# Fitting a minibinder to a DjlA-type domain

The target is a bacterial co-chaperone DjlA N-terminal domain-containing protein: MMPTAIKLTQLRKSIRARDTMYLSELSVAERKTFLELAYSVMALNGSHKEQEKAIFESFTHECGMPSYQLKQQDDIDAVIKVLTRSEMKNRRIVIVELFGIVLADGEYCENEAAFMLKLASSFGIEEFELKRLQRWVEAMNDLVHEGFSLIMKD

The starting design is a 91-residue minibinder with four helices: GGRSRRERLREFWRGLTPAERAILFLKFRLLFYMAATADNFTEHDERVSRFLLDAMEALAKDIESPTARRRHERLIAVLRRAFEELVAASR

Structure prediction before any mutation:
Amino acid sequence: MMPTAIKLTQLRKSIRARDTMYLSELSVAERKTFLELAYSVMALNGSHKEQEKAIFESFTHECGMPSYQLKQQDDIDAVIKVLTRSEMKNRRIVIVELFGIVLADGEYCENEAAFMLKLASSFGIEEFELKRLQRWVEAMNDLVHEGFSLIMKD
Amino acid sequence: GGRSRRERLREFWRGLTPAERAILFLKFRLLFYMAATADNFTEHDERVSRFLLDAMEALAKDIESPTARRRHERLIAVLRRAFEELVAASR
């Protein structure tokens, strides 16, 4: 009996969820670099330590590196530079995943916006494309929040 | 007053504890991860999905309000059933 698995398949068709889950498309080196960026970005977001740890660990598992030790937190500009040689598709994946982090708590502060603009500039991604990616992630978050709100009402 | 949908969602979100926000982030990741991998669900995908479920359960134990805690526990249980069905189908 597979009713829930069938519903997940239909959901995938409707919302193209797979477009936000491509960390496995990154090389090992790119995944390590992404993990460094993700941790740095979470510090900008002001998350609580225990919750931040759980979220970061989820990324390490998705990257296939549950034991990854952060190594480059003291020079984030060098971290960004590593990804400037990656394929444009992979640079876009990193941007989308980082938007998932910075937009998660419903606030997108000036420090986070400046960081994302700096990334886009370094990656050769124009501001209009950056805004399109941002709007797409916001729309996905709105759907998730609305669904949860409907389920959790009295 | 006619508040916009976005305004109502922001107010709902801001009323959640940090643990509740983390659970919803992980729920979002899990739903889309399982949907993206449903056609070819590997041992790696099973490990990731199980970690996400276990992390959500651990965070739920930190919710002080019994009413809120049970709501999240029910949601996580639904997701775990969907996960178990996907694991069974992948064998």

The site on the target is mostly helical, mixing hydrophobic residues such as I55, F59, V144 and F148 with acidic ones such as E62, E97 and D142. A target loop adds D105 and E107. Binder helix 1 lies by that loop, helix 2 crosses the middle of the site, and helices 3 and 4 flank it.

All structures and binding outcomes here are computed rather than measured. Each mutant is made from, and compared with, the best design so far, called the parent.

## Helix 2 and its neighbours

When F28Q is introduced into the starting design, predicted binding improves. On binder helix 2, F28 rests against the target's M140 and V144. Glutamine keeps only the V144 contact, and binder A36 loses touch with target M21. These losses don't explain the gain, though a smaller, polar side chain may suit a spot so near target N141. This mutant becomes the parent.

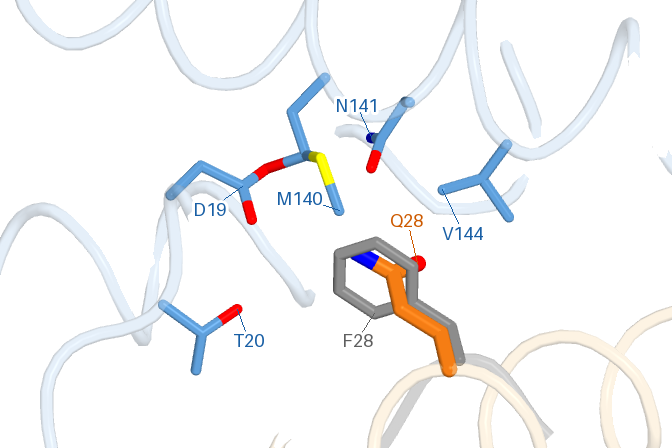
F28Q near target M140, N141 and V144, with the old side chain gray, the new one orange and target residues blue. The close-ups each come from a single predicted structure, whose polar contacts are dashed; the text counts only contacts that most of the models share.

In terms of modelled binding, P18L+D45F is a large step backward. In the parent, P18 on helix 2 meets target Q51, while D45 on helix 3 just grazes target Y22. The mutant cannot be placed reliably on the target, so its contacts are unknown. Losing the rigid proline or adding a bulky ring could be responsible, and neither change is kept.

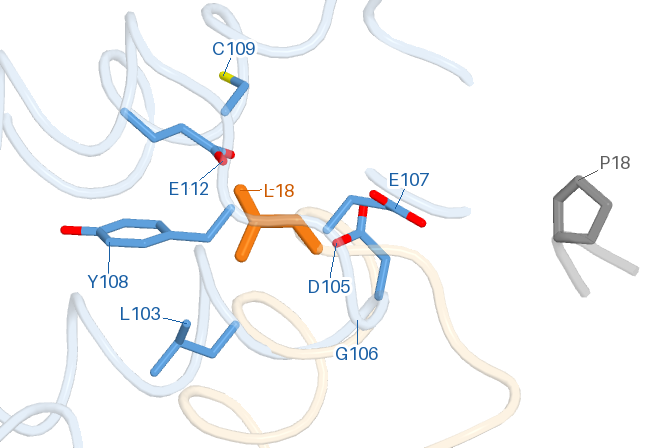
P18L, with the mutant laid onto the parent's pose and target D105, G106, E107 and Y108 drawn.

For the R29M+L86F mutant, predicted affinity falls sharply. R29 on binder helix 2 forms salt bridges with the target's E62 and E97, whereas L86 on helix 4 has no lasting contact with the target. The mutant's binding geometry is uncertain. Taking a positive charge away from those glutamates seems the likelier cause, although neither change is tested alone.

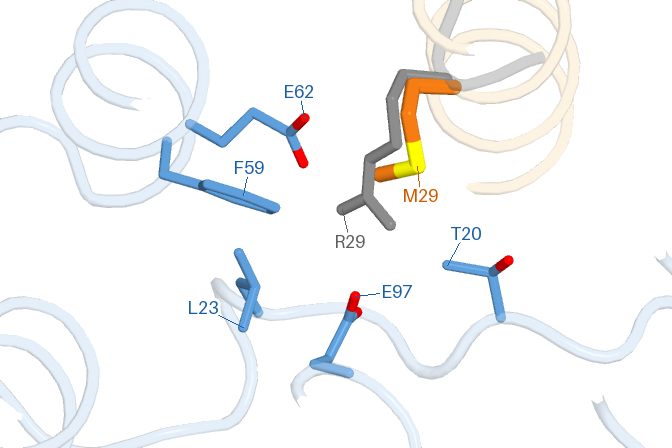
R29M, with the mutant laid onto the parent's pose and target F59, E62 and E97 drawn.

When L59F is introduced, computed binding declines steeply. The leucine on binder helix 3 sits against target Q51, and with phenylalanine there, no dependable bound arrangement emerges. The ring may be too large for the space, either at the interface or between the binder's own helices. The parent keeps its leucine.

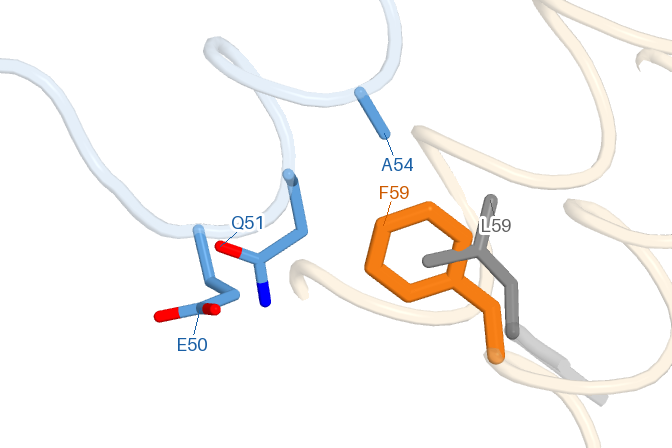
Binder change L59F beside target E50, Q51 and A54.

## Helix 1 and the outer positions

In terms of predicted binding, L9R+W13Y is a large improvement. On binder helix 1, L9 lies against the target's D142, H145 and E146, a very polar setting for leucine. Arginine instead forms a salt bridge with D142. Binder W13 touches target A104, D105 and H145, and tyrosine retains only D105. Nearby, binder R10 gains a salt bridge to target E107.

Better charge matching at position 9 is a plausible explanation, but the result belongs to the pair. Both changes enter the parent.

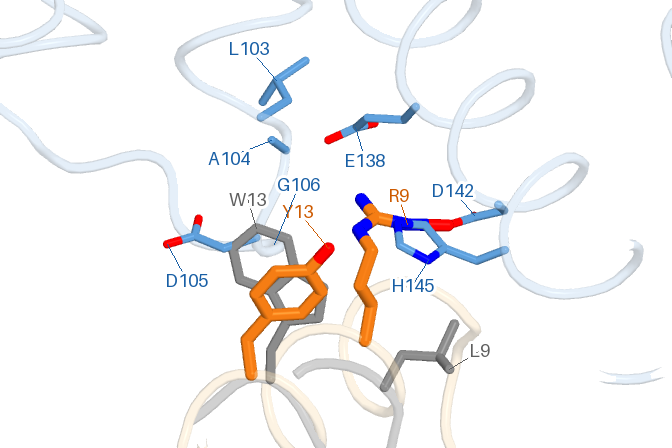
L9R+W13Y among target A104, D105, D142 and H145.

For the T67R mutant, expected affinity stays about level. Neither threonine nor arginine makes a stable target contact from this position on binder helix 4. The bridge between binder R10 and target E107 disappears without evident cost, and the change is set aside.

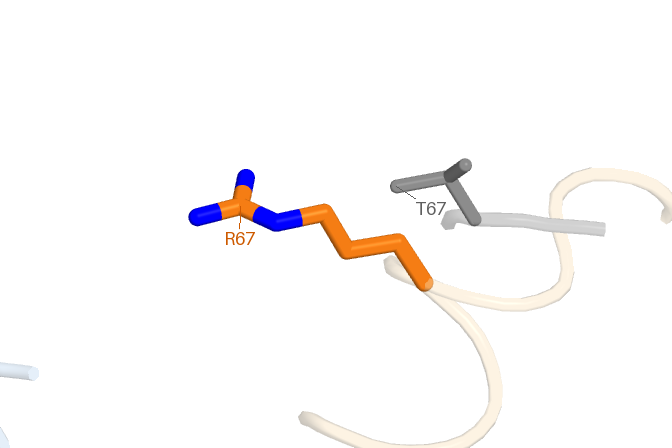
T67R, with no target residue close enough to draw.

## Across the middle of the site

When A35V is introduced, modelled binding holds steady. A35 on binder helix 2 touches target I15, and the larger valine also reaches target L11 and R12. There seems to be room for a branched side chain here, but the extra contact brings no clear benefit, so alanine stays.

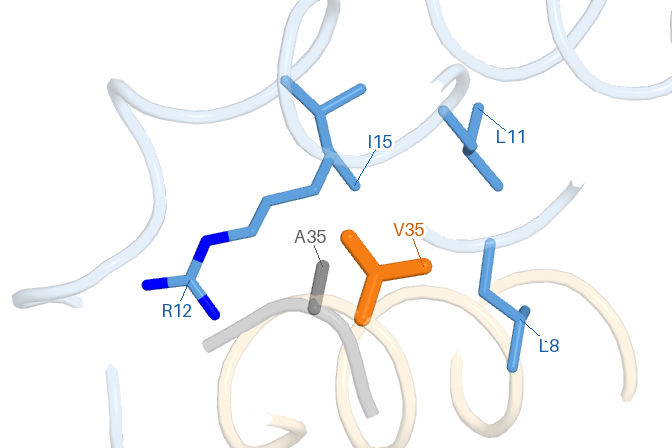
A35V beside target L8, L11, R12 and I15.

In terms of computed binding, A19T+L31P is a major setback. Both positions are on binder helix 2. A19 only brushes target Q51, and threonine makes a hydrogen bond to it. L31 contacts target L11 and F148, while proline keeps just F148. Proline also lacks the backbone NH that a helix uses for hydrogen bonding, so it may destabilize this one from the middle. That makes it the main suspect, though threonine cannot be cleared.

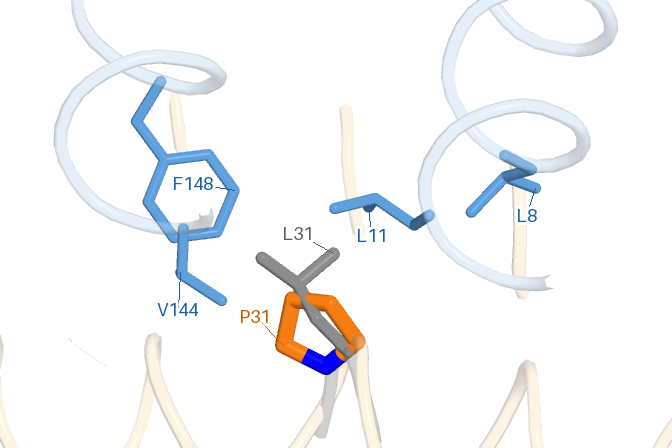
L31P near target L8, L11, V144 and F148.

For the F25L mutant, predicted affinity falls a long way. F25 projects from binder helix 2 into a hydrophobic patch formed by the target's I55, F59, I101 and A104. Leucine still meets I55 and A104 but no longer reaches F59 or I101. Being hydrophobic is apparently not enough here: the patch seems to need the reach and broad face of the ring.

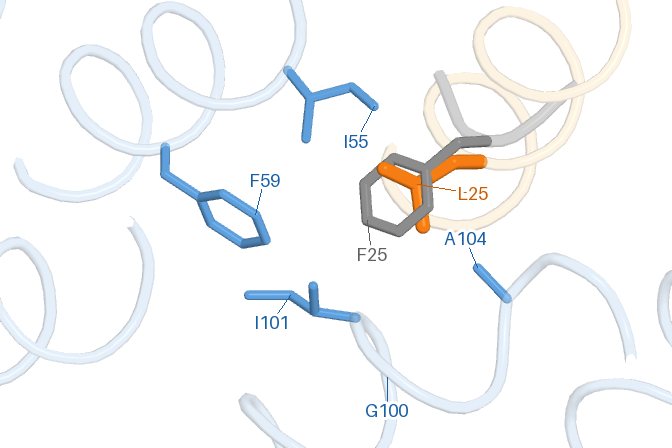
F25L among target I55, F59, I101 and A104.

When Y13S is introduced, predicted binding declines. The tyrosine on binder helix 1 leans on target D105, whereas serine makes no persistent contact with the target. It probably takes a large side chain to span the gap to that loop. The parent is unchanged.

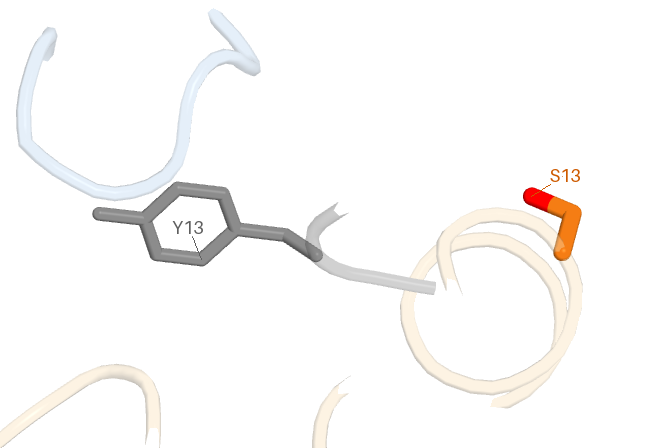
Y13S, with the parent binder laid onto the mutant's pose and no target residue close enough to draw.

In terms of modelled binding, A22I is a large step backward. The small A22 on binder helix 2 fits against target Q51 and I55, while isoleucine touches only Q51. Its neighbours suffer too: binder P18 parts from target Q51, and binder L26 from target I55. The bulkier side chain seems to prop the helix away from the surface, and it is not kept.

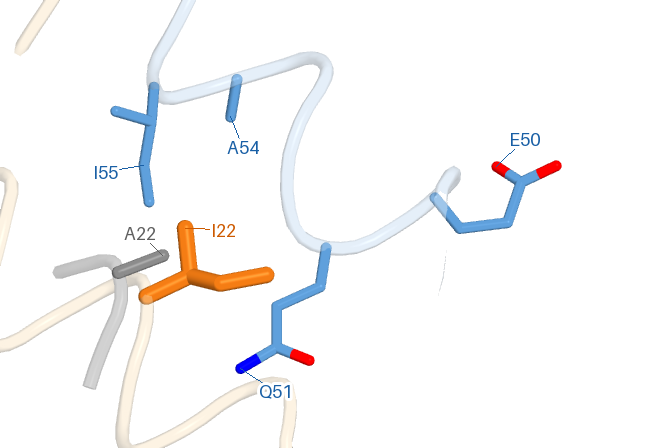
A22I facing target E50, Q51, A54 and I55.

## Helices 3 and 4

For the L52K mutant, computed affinity rises. L52 on binder helix 3 makes only glancing contact with target S58. Lysine hydrogen-bonds to that serine, lies along target E62 and forms a salt bridge with it. A long side chain with a positive tip appears to suit this polar, acidic surface better than leucine does. L52K joins the parent.

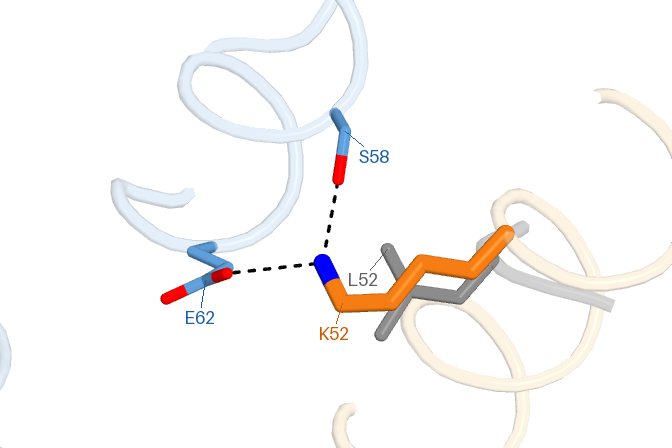
L52K beside target S58 and E62.

When T67R is introduced into this new parent, predicted binding again holds steady. As before, neither side chain engages the target consistently from binder helix 4. An added positive charge seems to do little without a partner in reach, and threonine remains.

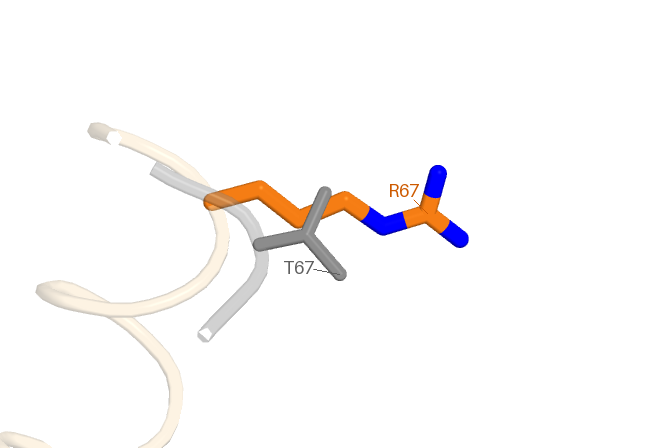
T67R on the binder, with no target residue near enough to be shown.

## Aromatic and charged contacts along helices 1 to 3

In terms of expected binding, L31A+F32W is neither a gain nor a loss. On binder helix 2, L31 contacts target V144 and F148, while alanine merely skims F148. Next door, F32 meets target I15 and M140, and tryptophan shifts to target R18, M21 and V144. The larger ring may offset the shorter neighbour, or both changes may be mild. Neither is kept, but the tolerance of alanine here fits the idea that proline at position 31 troubles the backbone.

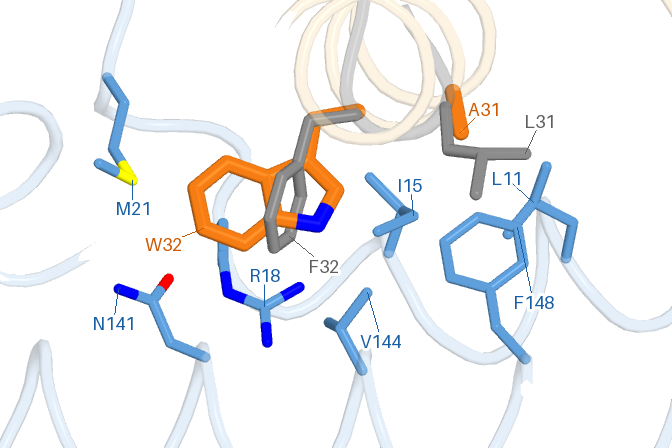
L31A+F32W among target I15, R18, M21, V144 and F148.

For the Y13W+K27A mutant, predicted affinity rises. Back on binder helix 1, tryptophan keeps tyrosine's contact with target D105 and adds target A104. On helix 2, both lysine and alanine at position 27 touch target F148. The wider ring may cover the loop better, and removing a charge beside a hydrophobic residue may also help. Their effects cannot be separated, and both changes pass into the parent.

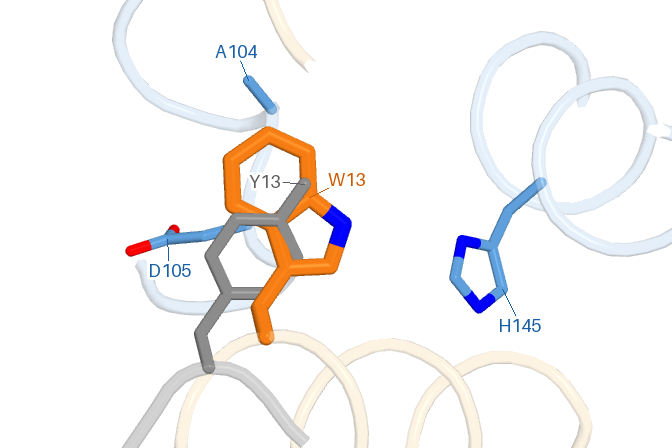
Y13W near target A104, D105 and H145.

When R5V+F51R is introduced, modelled binding hardly moves. On binder helix 1, valine keeps R5's contacts with target D142 and E146 but loses the salt bridge to E146. On helix 3, F51 lies across target E57, S58 and H61, whereas arginine concentrates on H61 and hydrogen-bonds to it. The exchange appears roughly even, and the parent stays as it is.

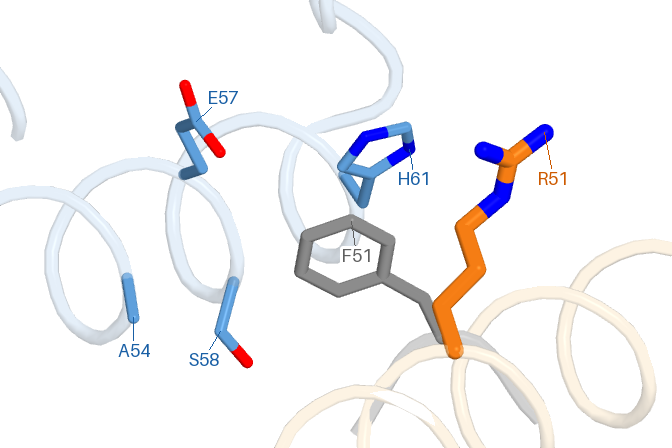
F51R beside target A54, E57, S58 and H61.

In terms of predicted binding, R21L is a step backward. R21 on binder helix 2 both rests against target D105 and forms a salt bridge with it. Leucine preserves the contact but cannot pair with the charge, and binder R6 also loses its bridge to target E138. The lost charge pairing probably accounts for the decline, so arginine is retained.

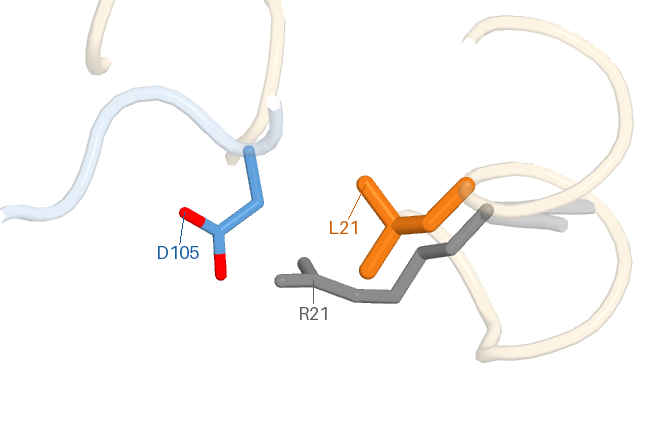
R21L next to target D105.

For the R5K mutant, computed affinity stays level. Like arginine, lysine on binder helix 1 touches target D142 and E146, but it does not form the salt bridge to E146. Together with the valine-containing mutant, this suggests that the bridge contributes little. The change is not carried forward.

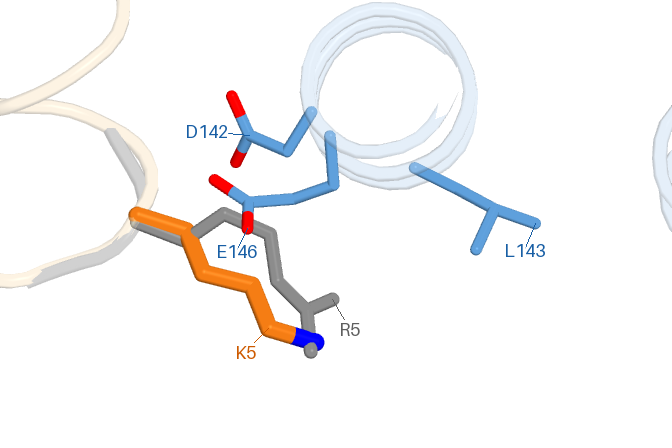
R5K near target D142, L143 and E146.

## The whole interface

The best design of the series is the Y13W+K27A mutant: GGRSRRERRREFWRGLTPAERAILFLAQRLLFYMAATADNFTEHDERVSRFKLDAMEALAKDIESPTARRRHERLIAVLRRAFEELVAASR

Relative to the start it carries L9R+K27A+F28Q+L52K, with position 13 back at tryptophan. It is predicted to bind far better than the starting design, and its interface is modelled with confidence.

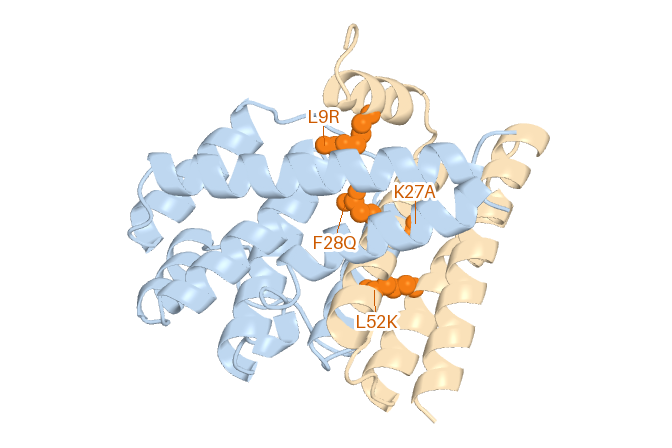
The final complex, with the target pale blue, the binder pale orange and the side chains that differ from the start as orange spheres.

For this target, the predictions favor a closely fitted helix 2 supported by positive charges that have specific partners. In the middle, that means phenylalanine at binder position 25 for the hydrophobic patch and a small alanine at 22. Glutamine is preferred to phenylalanine at 28, where it hydrogen-bonds to target N141 in the final complex. A large aromatic residue suits position 13, and tryptophan there does well together with alanine at 27.

Around that centre, the predictions favor binder R21 facing target D105 and binder K52 facing target E62. Binder R9 by target D142 and binder R29 by target E62 and E97 fit the same pattern, although their evidence comes from paired changes. Binder positions 5, 35 and 67 look permissive for the residues tried.

The changes to avoid, by these predictions, are extra bulk at binder position 22 or 59, small or non-aromatic replacements at 13 and 25, loss of the charge at 21 and probably 29, and most likely a proline in the middle of helix 2.